# Side-chain requirements of a minibinder against a Nostocales PEP-CTERM protein

The target was a PEP-CTERM sorting domain-containing protein from Nostocales.

Target sequence: MGISNFVKRSTIAFVGALSVISFAGAAPSYAGIVNGDFESGNLNGWGTIGSASIENGGVSLSASGVSDTELETFLGLSVGTLDALNNINATNGSAIKQTITANAGDTLSFDWLFQANDYAPYNDFSFFTIGSIGSKLADVFQVGNYGQTASKTSYTFDKAGTYTVGFGVVNALDTAASPTLAVDNVKLSSVAAVPEPASMLGILAVGAFGVTSLQKRKQQAKA

Starting minibinder sequence: MLKFIFKLKKEDARSLIKEIFFSLKKLGIKIEHESSDDGKIQIIKVFDENGNLVKEFKFEEIDD

Predicted structure:
Amino acid sequence: MGISNFVKRSTIAFVGALSVISFAGAAPSYAGIVNGDFESGNLNGWGTIGSASIENGGVSLSASGVSDTELETFLGLSVGTLDALNNINATNGSAIKQTITANAGDTLSFDWLFQANDYAPYNDFSFFTIGSIGSKLADVFQVGNYGQTASKTSYTFDKAGTYTVGFGVVNALDTAASPTLAVDNVKLSSVAAVPEPASMLGILAVGAFGVTSLQKRKQQAKA
Amino acid sequence: MLKFIFKLKKEDARSLIKEIFFSLKKLGIKIEHESSDDGKIQIIKVFDENGNLVKEFKFEEIDD
Repeated sequence: MGISNFVKRSTIAFVGALSVISFAGAAPSYAGIVNGDFESGNLNGWGTIGSASIENGGVSLSASGVSDTELETFLGLSVGTLDALNNINATNGSAIKQTITANAGDTLSFDWLFQANDYAPYNDFSFFTIGSIGSKLADVFQVGNYGQTASKTSYTFDKAGTYTVGFGVVNALDTAASPTLAVDNVKLSSVAAVPEPASMLGILAVGAFGVTSLQKRKQQAKA
Repeated sequence: MLKFIFKLKKEDARSLIKEIFFSLKKLGIKIEHESSDDGKIQIIKVFDENGNLVKEFKFEEIDD
């Protein structure tokens, strides 16, 4: 099984230590992802449909689940959205979701692993959603017969709002040989709170321009 | 080397391919699965302990 990349982080240890400090920063709730690292060992904070379970410190979704129409309703997608994502007849699958608030400039990030467990022409696929908009992650054609791929994806919000964020995996053309999608480390990174206009103005006028002209970050790893 | 050719409707080929692939994989036998661009030809190749190709199952999809 090829999901050893999903190494469990010691987030529990951090929470324990911060609890002793009485969680001095214990106002985390309004902008963050609840249980995004799945360290609680459960899916609290997430709506689920179909097959979703905790494995190796993350969530594992199997496409062996509910119909594509039920997935679209669950995720708040228009009928036909999943078919359009991969230009193929999506048939059944599973998903999780969470409703969050985000500000413009906030970035959602997550680690994922797609395992095809299928072969061409059955182009099963995985995806994520922000509100009513879906985006494909990986499919069978990309990874090859019985292939897999893992990556990190980021999405930056254009507007402040309340969004349902979802992750899913579906079969295509039939319901056999279901793929899986593992997800971990779902985080919402806020644009730093800018306390005052003067600080913001100073950063923009000097620091921000300086930072952008200094934008040679990570030149060592430029392969 | 043994070659087996099956000319089957899509659903029948799908069912038989699953049975052959998973049965052989469960026995720890080395196999590879190749697909044509249109998916109408599926080939399961079986290898011995030394990496030699010893059997080939070819599935050719027929029209309904």

All structures and effects on binding described here were computed, and none was measured.

## Helix 1 and strand 2

The first mutant, F21->L + S35->E, had a much lower predicted affinity than the starting design. In the binder, F21 on helix 1 had rested against target Y146, and S35 on strand 2 had formed a hydrogen bond with target N145. The mutant could not be placed reliably on the target. Loss of an aromatic surface, or replacement of a small hydroxyl side chain with a longer, charged one, may have been responsible. The starting design remained the current lead.

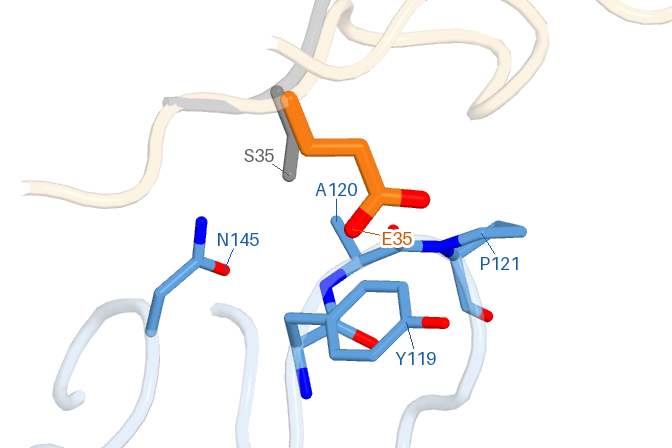
S35->E is overlaid on the earlier pose near target Y119, A120, P121 and N145, with the old side chain gray, the new one orange and target residues blue. Throughout, dashed lines are the polar contacts of just the one model drawn; the text counts only contacts that most of the models share.

R14->W + E34->T was predicted to impair binding severely. Binder R14 had formed salt bridges with target D118 and D174, hydrogen-bonded to Y119 and the A176 backbone, and lain against Y119 and Y122. Binder E34 had only grazed target N145. No dependable pose emerged, and the likelier cause was tryptophan, which has no positive charge to offer the aspartates.

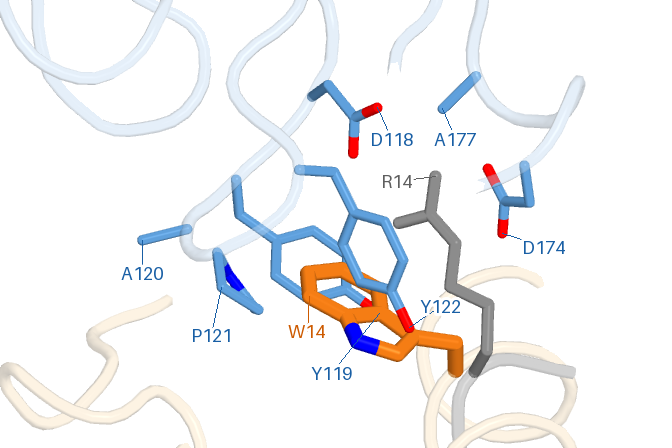
R14->W is overlaid on the earlier pose among target D118, Y119, Y122 and D174.

With R14->L + F21->L, the modelled interaction again became far weaker, and the binder's position was uncertain. Leucine could supply neither the charge and hydrogen bonds of arginine nor the flat ring that F21 had presented to target Y146.

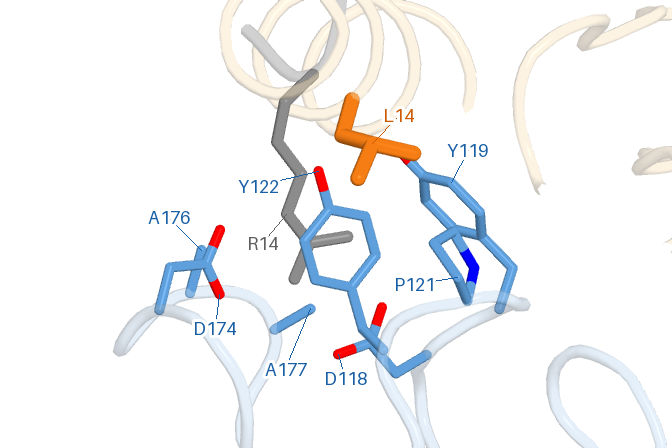
R14->L is superimposed on the earlier pose beside target D118, Y119, Y122 and D174.

H33->R + S35->L was expected to hurt binding badly. Binder H33 had touched target Y119 and Y146, hydrogen-bonding to Y146 and, through its backbone, to N145. The mutant yielded no trustworthy complex. A long, flexible arginine may have fitted poorly where a compact ring had sat, and leucine could not reproduce the hydrogen bond from S35 to target N145.

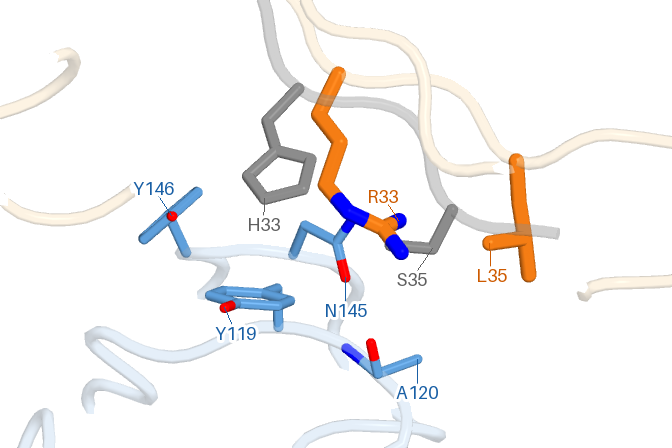
H33->R + S35->L is overlaid on the earlier pose near target Y119, N145 and Y146.

Predicted affinity fell with I17->V + G39->S, although less steeply. Binder I17 had leaned on target Y119, while G39, in a loop, had just brushed target P121. Here too the pose was unresolved. Valine may have covered the tyrosine less well, or serine may have restricted a loop that needed the freedom of glycine.

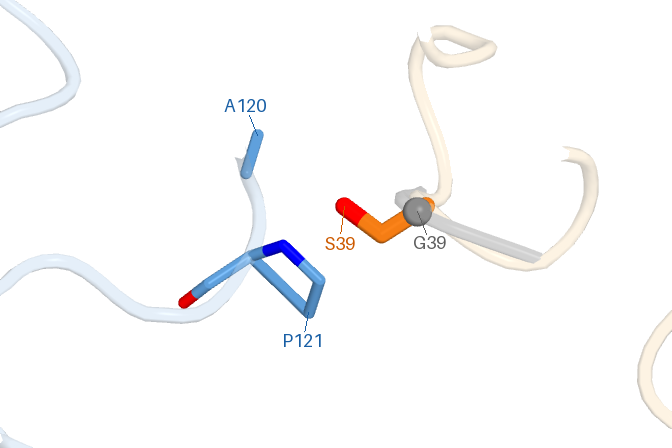
G39->S is superimposed on the earlier pose next to target A120 and P121.

K18->L + H33->L weakened the modelled interaction greatly. Binder K18 had lain against target A176, a nonpolar contact that leucine might plausibly preserve. Leucine at 33, however, lacked the ring and side-chain hydrogen bond that histidine had offered target Y146. This made H33->L the stronger suspect, although no reliable structure was available to check it.

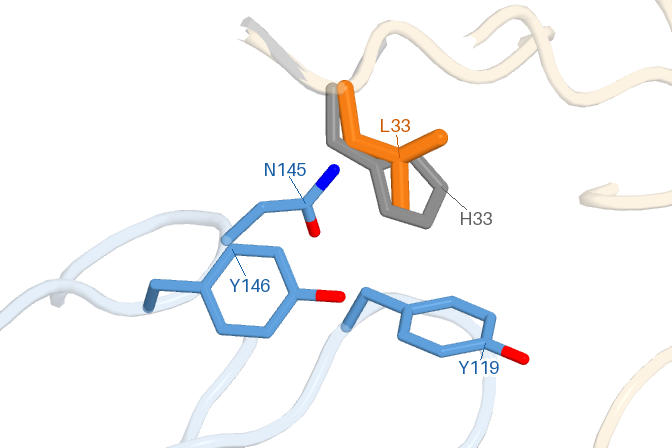
H33->L is overlaid on the earlier pose beside target Y119, N145 and Y146.

## The helix face toward D118, D174 and Y146

R14->F + F21->Y was predicted to impair binding heavily, and it left the binder without a well-defined placement. Tyrosine retained the ring that had met target Y146 and added only a hydroxyl. Phenylalanine at 14 removed the charge facing target D118 and D174, suggesting that an aromatic partner for the nearby tyrosines was insufficient.

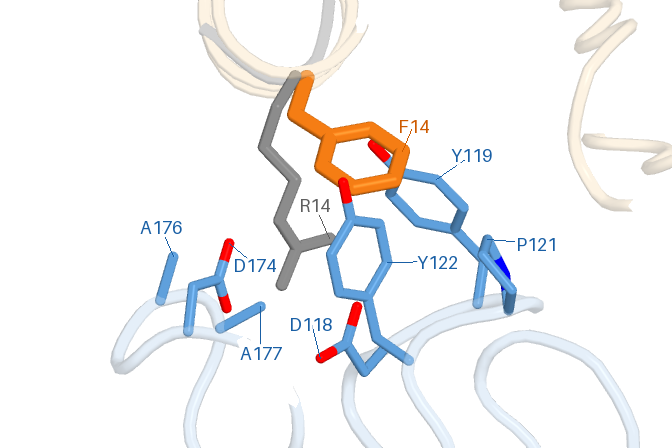
R14->F is superimposed on the earlier pose among target D118, Y119, Y122 and D174.

For R14->Q + F21->M, predicted affinity was also far lower, with no credible pose. Glutamine can donate hydrogen bonds, but it is shorter than arginine and cannot form salt bridges with the target aspartates. Methionine also removed the ring beside target Y146, so polarity at 14 was not tested alone.

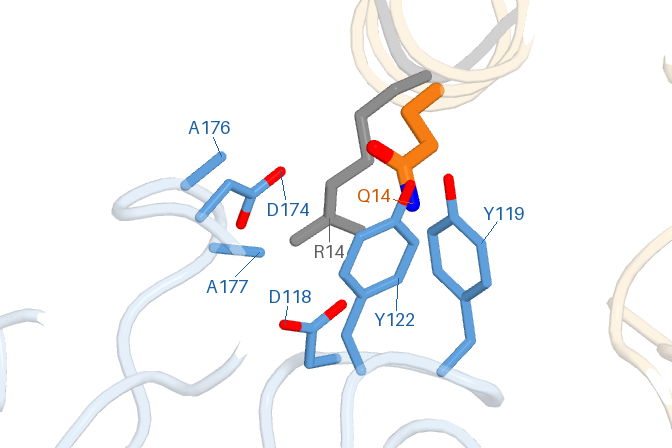
R14->Q is overlaid on the earlier pose near target D118, Y119, Y122 and D174.

F21->H + F22->M strengthened the modelled interaction and became the current lead. Binder H21 kept the contact with target Y146, touched N145 and hydrogen-bonded to the N145 backbone. M22 also reached Y146, whereas F22 had made no stable contact. As the pose shifted, binder K10 met target Y122 and formed a salt bridge with D174, and R14 settled against A176. The hydrogen bonds from R14 to target Y119 and from H33 to target Y146 were lost. A polar ring beside a flexible hydrophobic side chain seemed to suit this patch, but neither mutation could be credited alone.

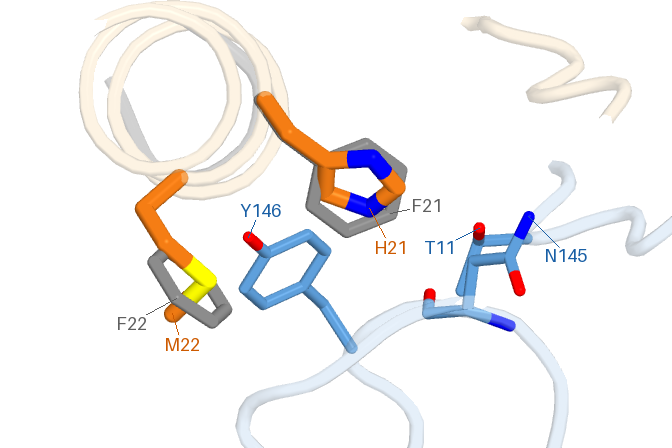
F21->H + F22->M is shown near target N145 and Y146, with the old binder overlaid on the new pose.

I17->V + M22->H was expected to hurt binding relative to this lead. Binder V17 still touched target Y119, and H22 still touched Y146, but the pose moved and binder K25 lost a hydrogen bond to the Y146 backbone. A smaller side chain at 17 or a more polar one at 22 may have covered the tyrosines less effectively.

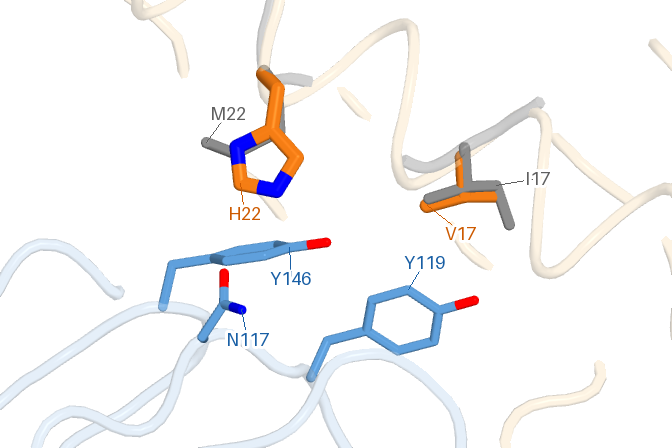
I17->V + M22->H is shown with target N117, Y119 and Y146, the old binder superimposed on the new pose.

The modelled interaction became much weaker with R14->E + H21->L. Glutamate put a negative charge where arginine had paired with target D118 and D174, probably turning attraction into repulsion. Leucine removed the side chain that had hydrogen-bonded to the target N145 backbone. No reliable complex was obtained.

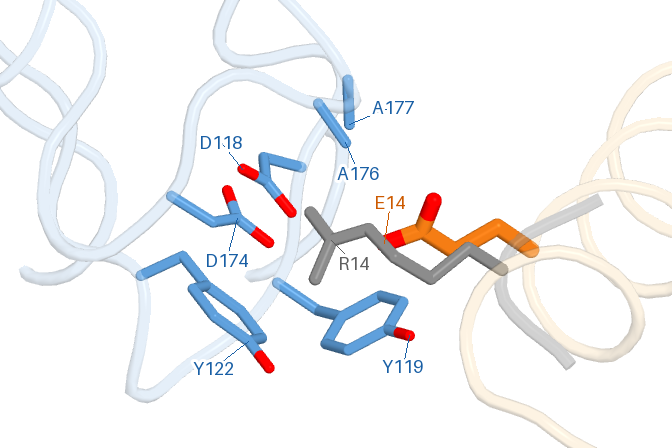
R14->E is overlaid on the earlier pose beside target D118, Y119, Y122 and D174.

## The margins of the interface

G28->I + S35->D lowered predicted affinity. Binder position 28, in a loop, made no lasting target contact with either residue. D35 kept the hydrogen bond to target N145 but lost the contact that serine made in the current lead with A120, including a hydrogen bond to its backbone. Aspartate normally cannot donate such a bond as a hydroxyl can. In the shifted pose, binder R14 lay against target D174 instead of Y119, and K10 lost its contacts with Y122 and D174. An indirect effect of replacing the loop glycine also remained possible.

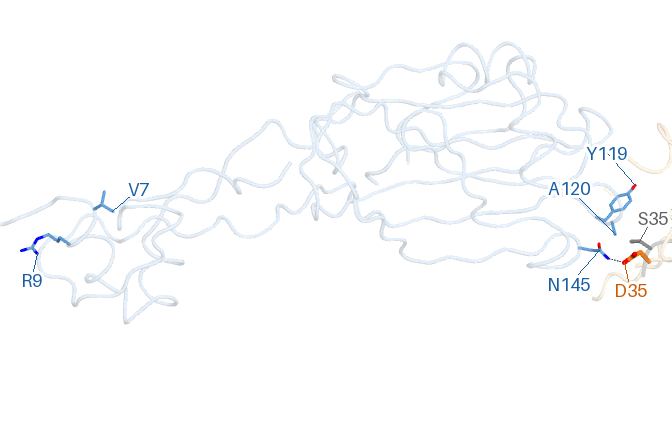
S35->D is shown with target Y119, A120 and N145.

D12->P + A13->L was predicted to improve binding and was carried forward as the current lead. Neither helix position touched the target consistently, before or after. Elsewhere, binder R14 regained its hydrogen bond to target Y119, and H33 exchanged its backbone hydrogen bond to N145 for one from its side chain. Binder K10 left target Y122, and K25 lost its bond to the Y146 backbone. These exchanges did not clearly explain the gain, which may have arisen within the helix itself.

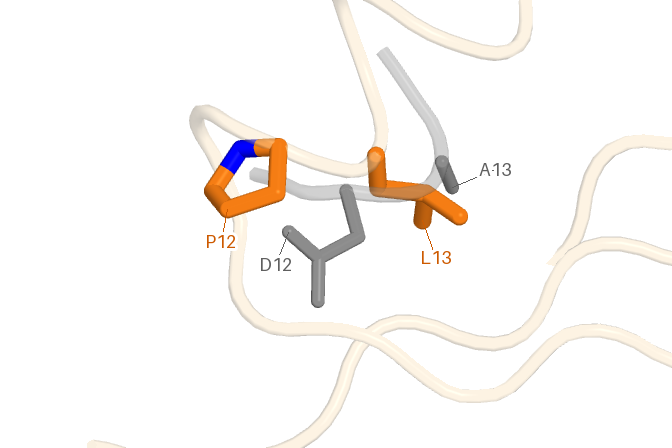
D12->P + A13->L is shown with no target residue close enough to be drawn.

## Position 18 and its neighbours

L2->I + K18->I raised predicted affinity further, making this mutant the current lead. Binder position 2, on strand 1, stayed out of regular contact. K18 had by then been hydrogen-bonding to target N117 and touching Y146, whereas I18 rested on A177, a natural partner for a nonpolar side chain. The pose shifted, bringing binder H33 against target Y146 and restoring its backbone hydrogen bond to N145. Binder R14 lay against target D174 and less closely against Y119 and A176, while K10 lost its salt bridge. Position 18 was the more direct explanation, but it was not isolated.

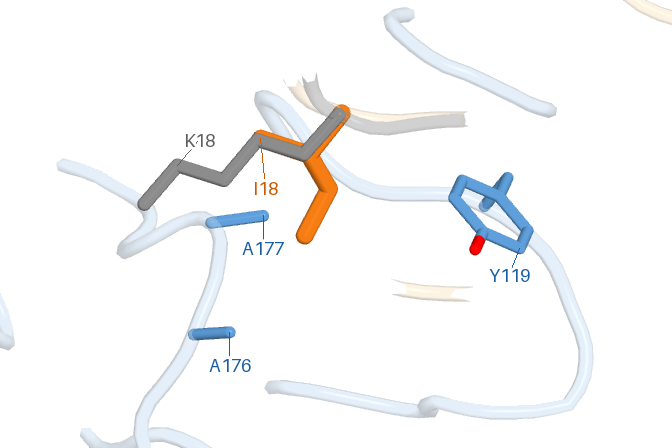
K18->I is shown near target Y119, A176 and A177, with the old binder overlaid on the new pose.

I18->K + K30->P weakened the modelled interaction. The restored lysine gave up target A177 and only skimmed Y146, and binder position 30, in a loop, had no persistent contact either way. The binder moved so that K10 met target Y122 and R14 lay against Y119, while R14 lost its close packing with D174 and H33 with Y146. This supported isoleucine at 18, although the proline may have contributed.

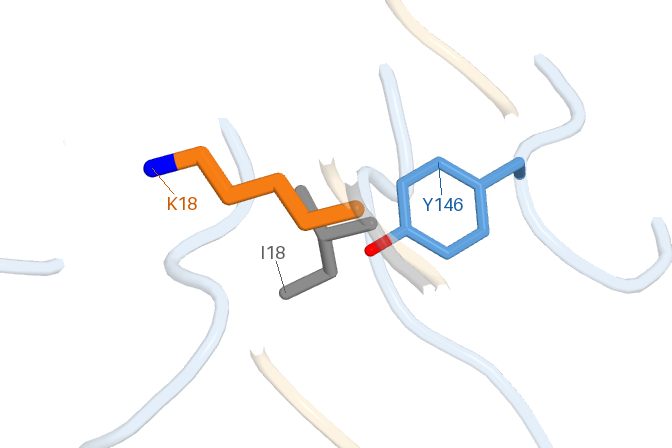
I18->K is shown beside target Y146, with the old binder superimposed on the new pose.

R14->K + H21->M was expected to hurt binding greatly, and its pose could not be established. Lysine kept the positive charge but lacked the broad guanidinium group of an arginine that had engaged target D118, D174, Y119 and the A176 backbone together. Charge alone may therefore have been inadequate, though methionine also displaced the binder's ring from target Y146.

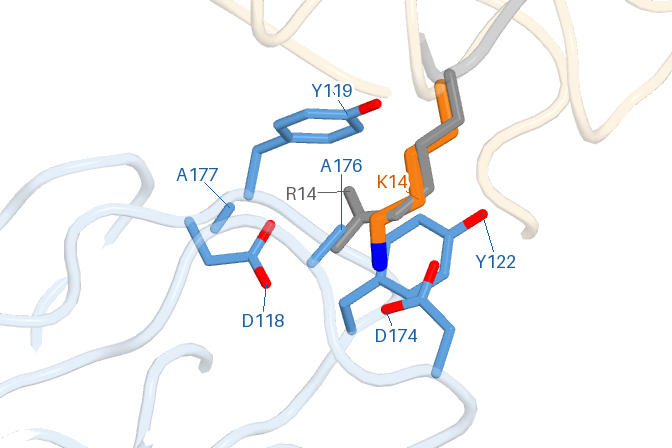
R14->K is overlaid on the earlier pose among target D118, Y119, Y122 and D174.

With I18->L + Q42->E, predicted affinity dropped sharply. Binder L18 kept target A177 and also reached Y119 and Y146, and in the altered pose K10 touched target Y122 and R14 touched A176. On strand 3, E42 still lay against target Y119 but lost the hydrogen bond from Q42 to the A120 backbone. Replacing an amide donor with a carboxylate near an acidic site was a plausible cause, although leucine could not be excluded. Broader contact had evidently not compensated.

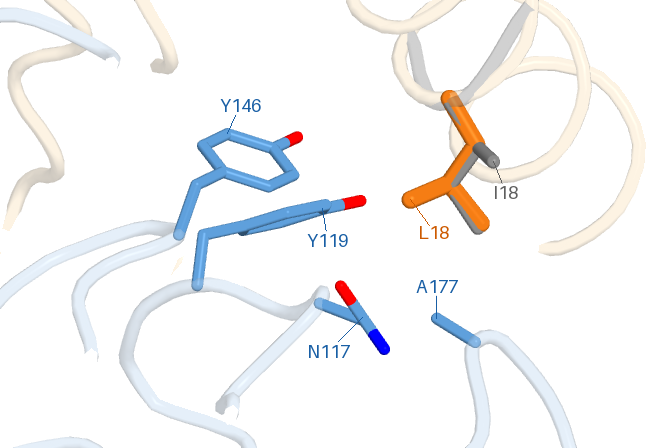
I18->L is shown with target N117, Y119, Y146 and A177, the old binder overlaid on the new pose.

## The interface as a whole

The best design carried L2->I + D12->P + A13->L + K18->I + F21->H + F22->M. Its interface was modelled with confidence, and its predicted affinity was far higher than that of the starting design.

Final sequence: MIKFIFKLKKEPLRSLIIEIHMSLKKLGIKIEHESSDDGKIQIIKVFDENGNLVKEFKFEEIDD

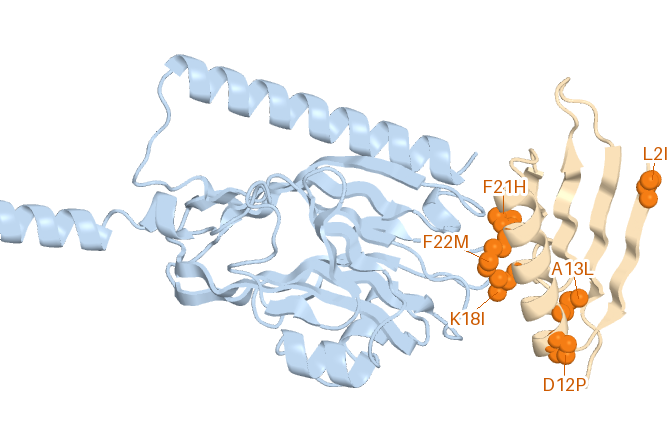
The whole final complex is shown with the target pale blue, the binder pale orange and the side chains that differ from the start as orange spheres.

Because mutations came in pairs, preferences at single positions remained inferences. The predictions favored arginine at binder position 14, pairing with target D118 and D174 and also engaging Y119, Y122 and the A176 backbone. Every mutant that replaced it, even with lysine, fared far worse. They also favored isoleucine at 17 against target Y119 and at 18 against A177.

Around target N145 and Y146, the predictions favored compact polar rings, with histidine at binder positions 21 and 33 and methionine alongside at 22. Neutral side chains able to donate hydrogen bonds were preferred at 35, where serine met target N145, and at 42, where glutamine met the A120 backbone. The changes to avoid, on this computed evidence, were acidic residues at 14, 35 or 42, valine at 17, and replacement of the rings at 21 or 33 with non-aromatic side chains.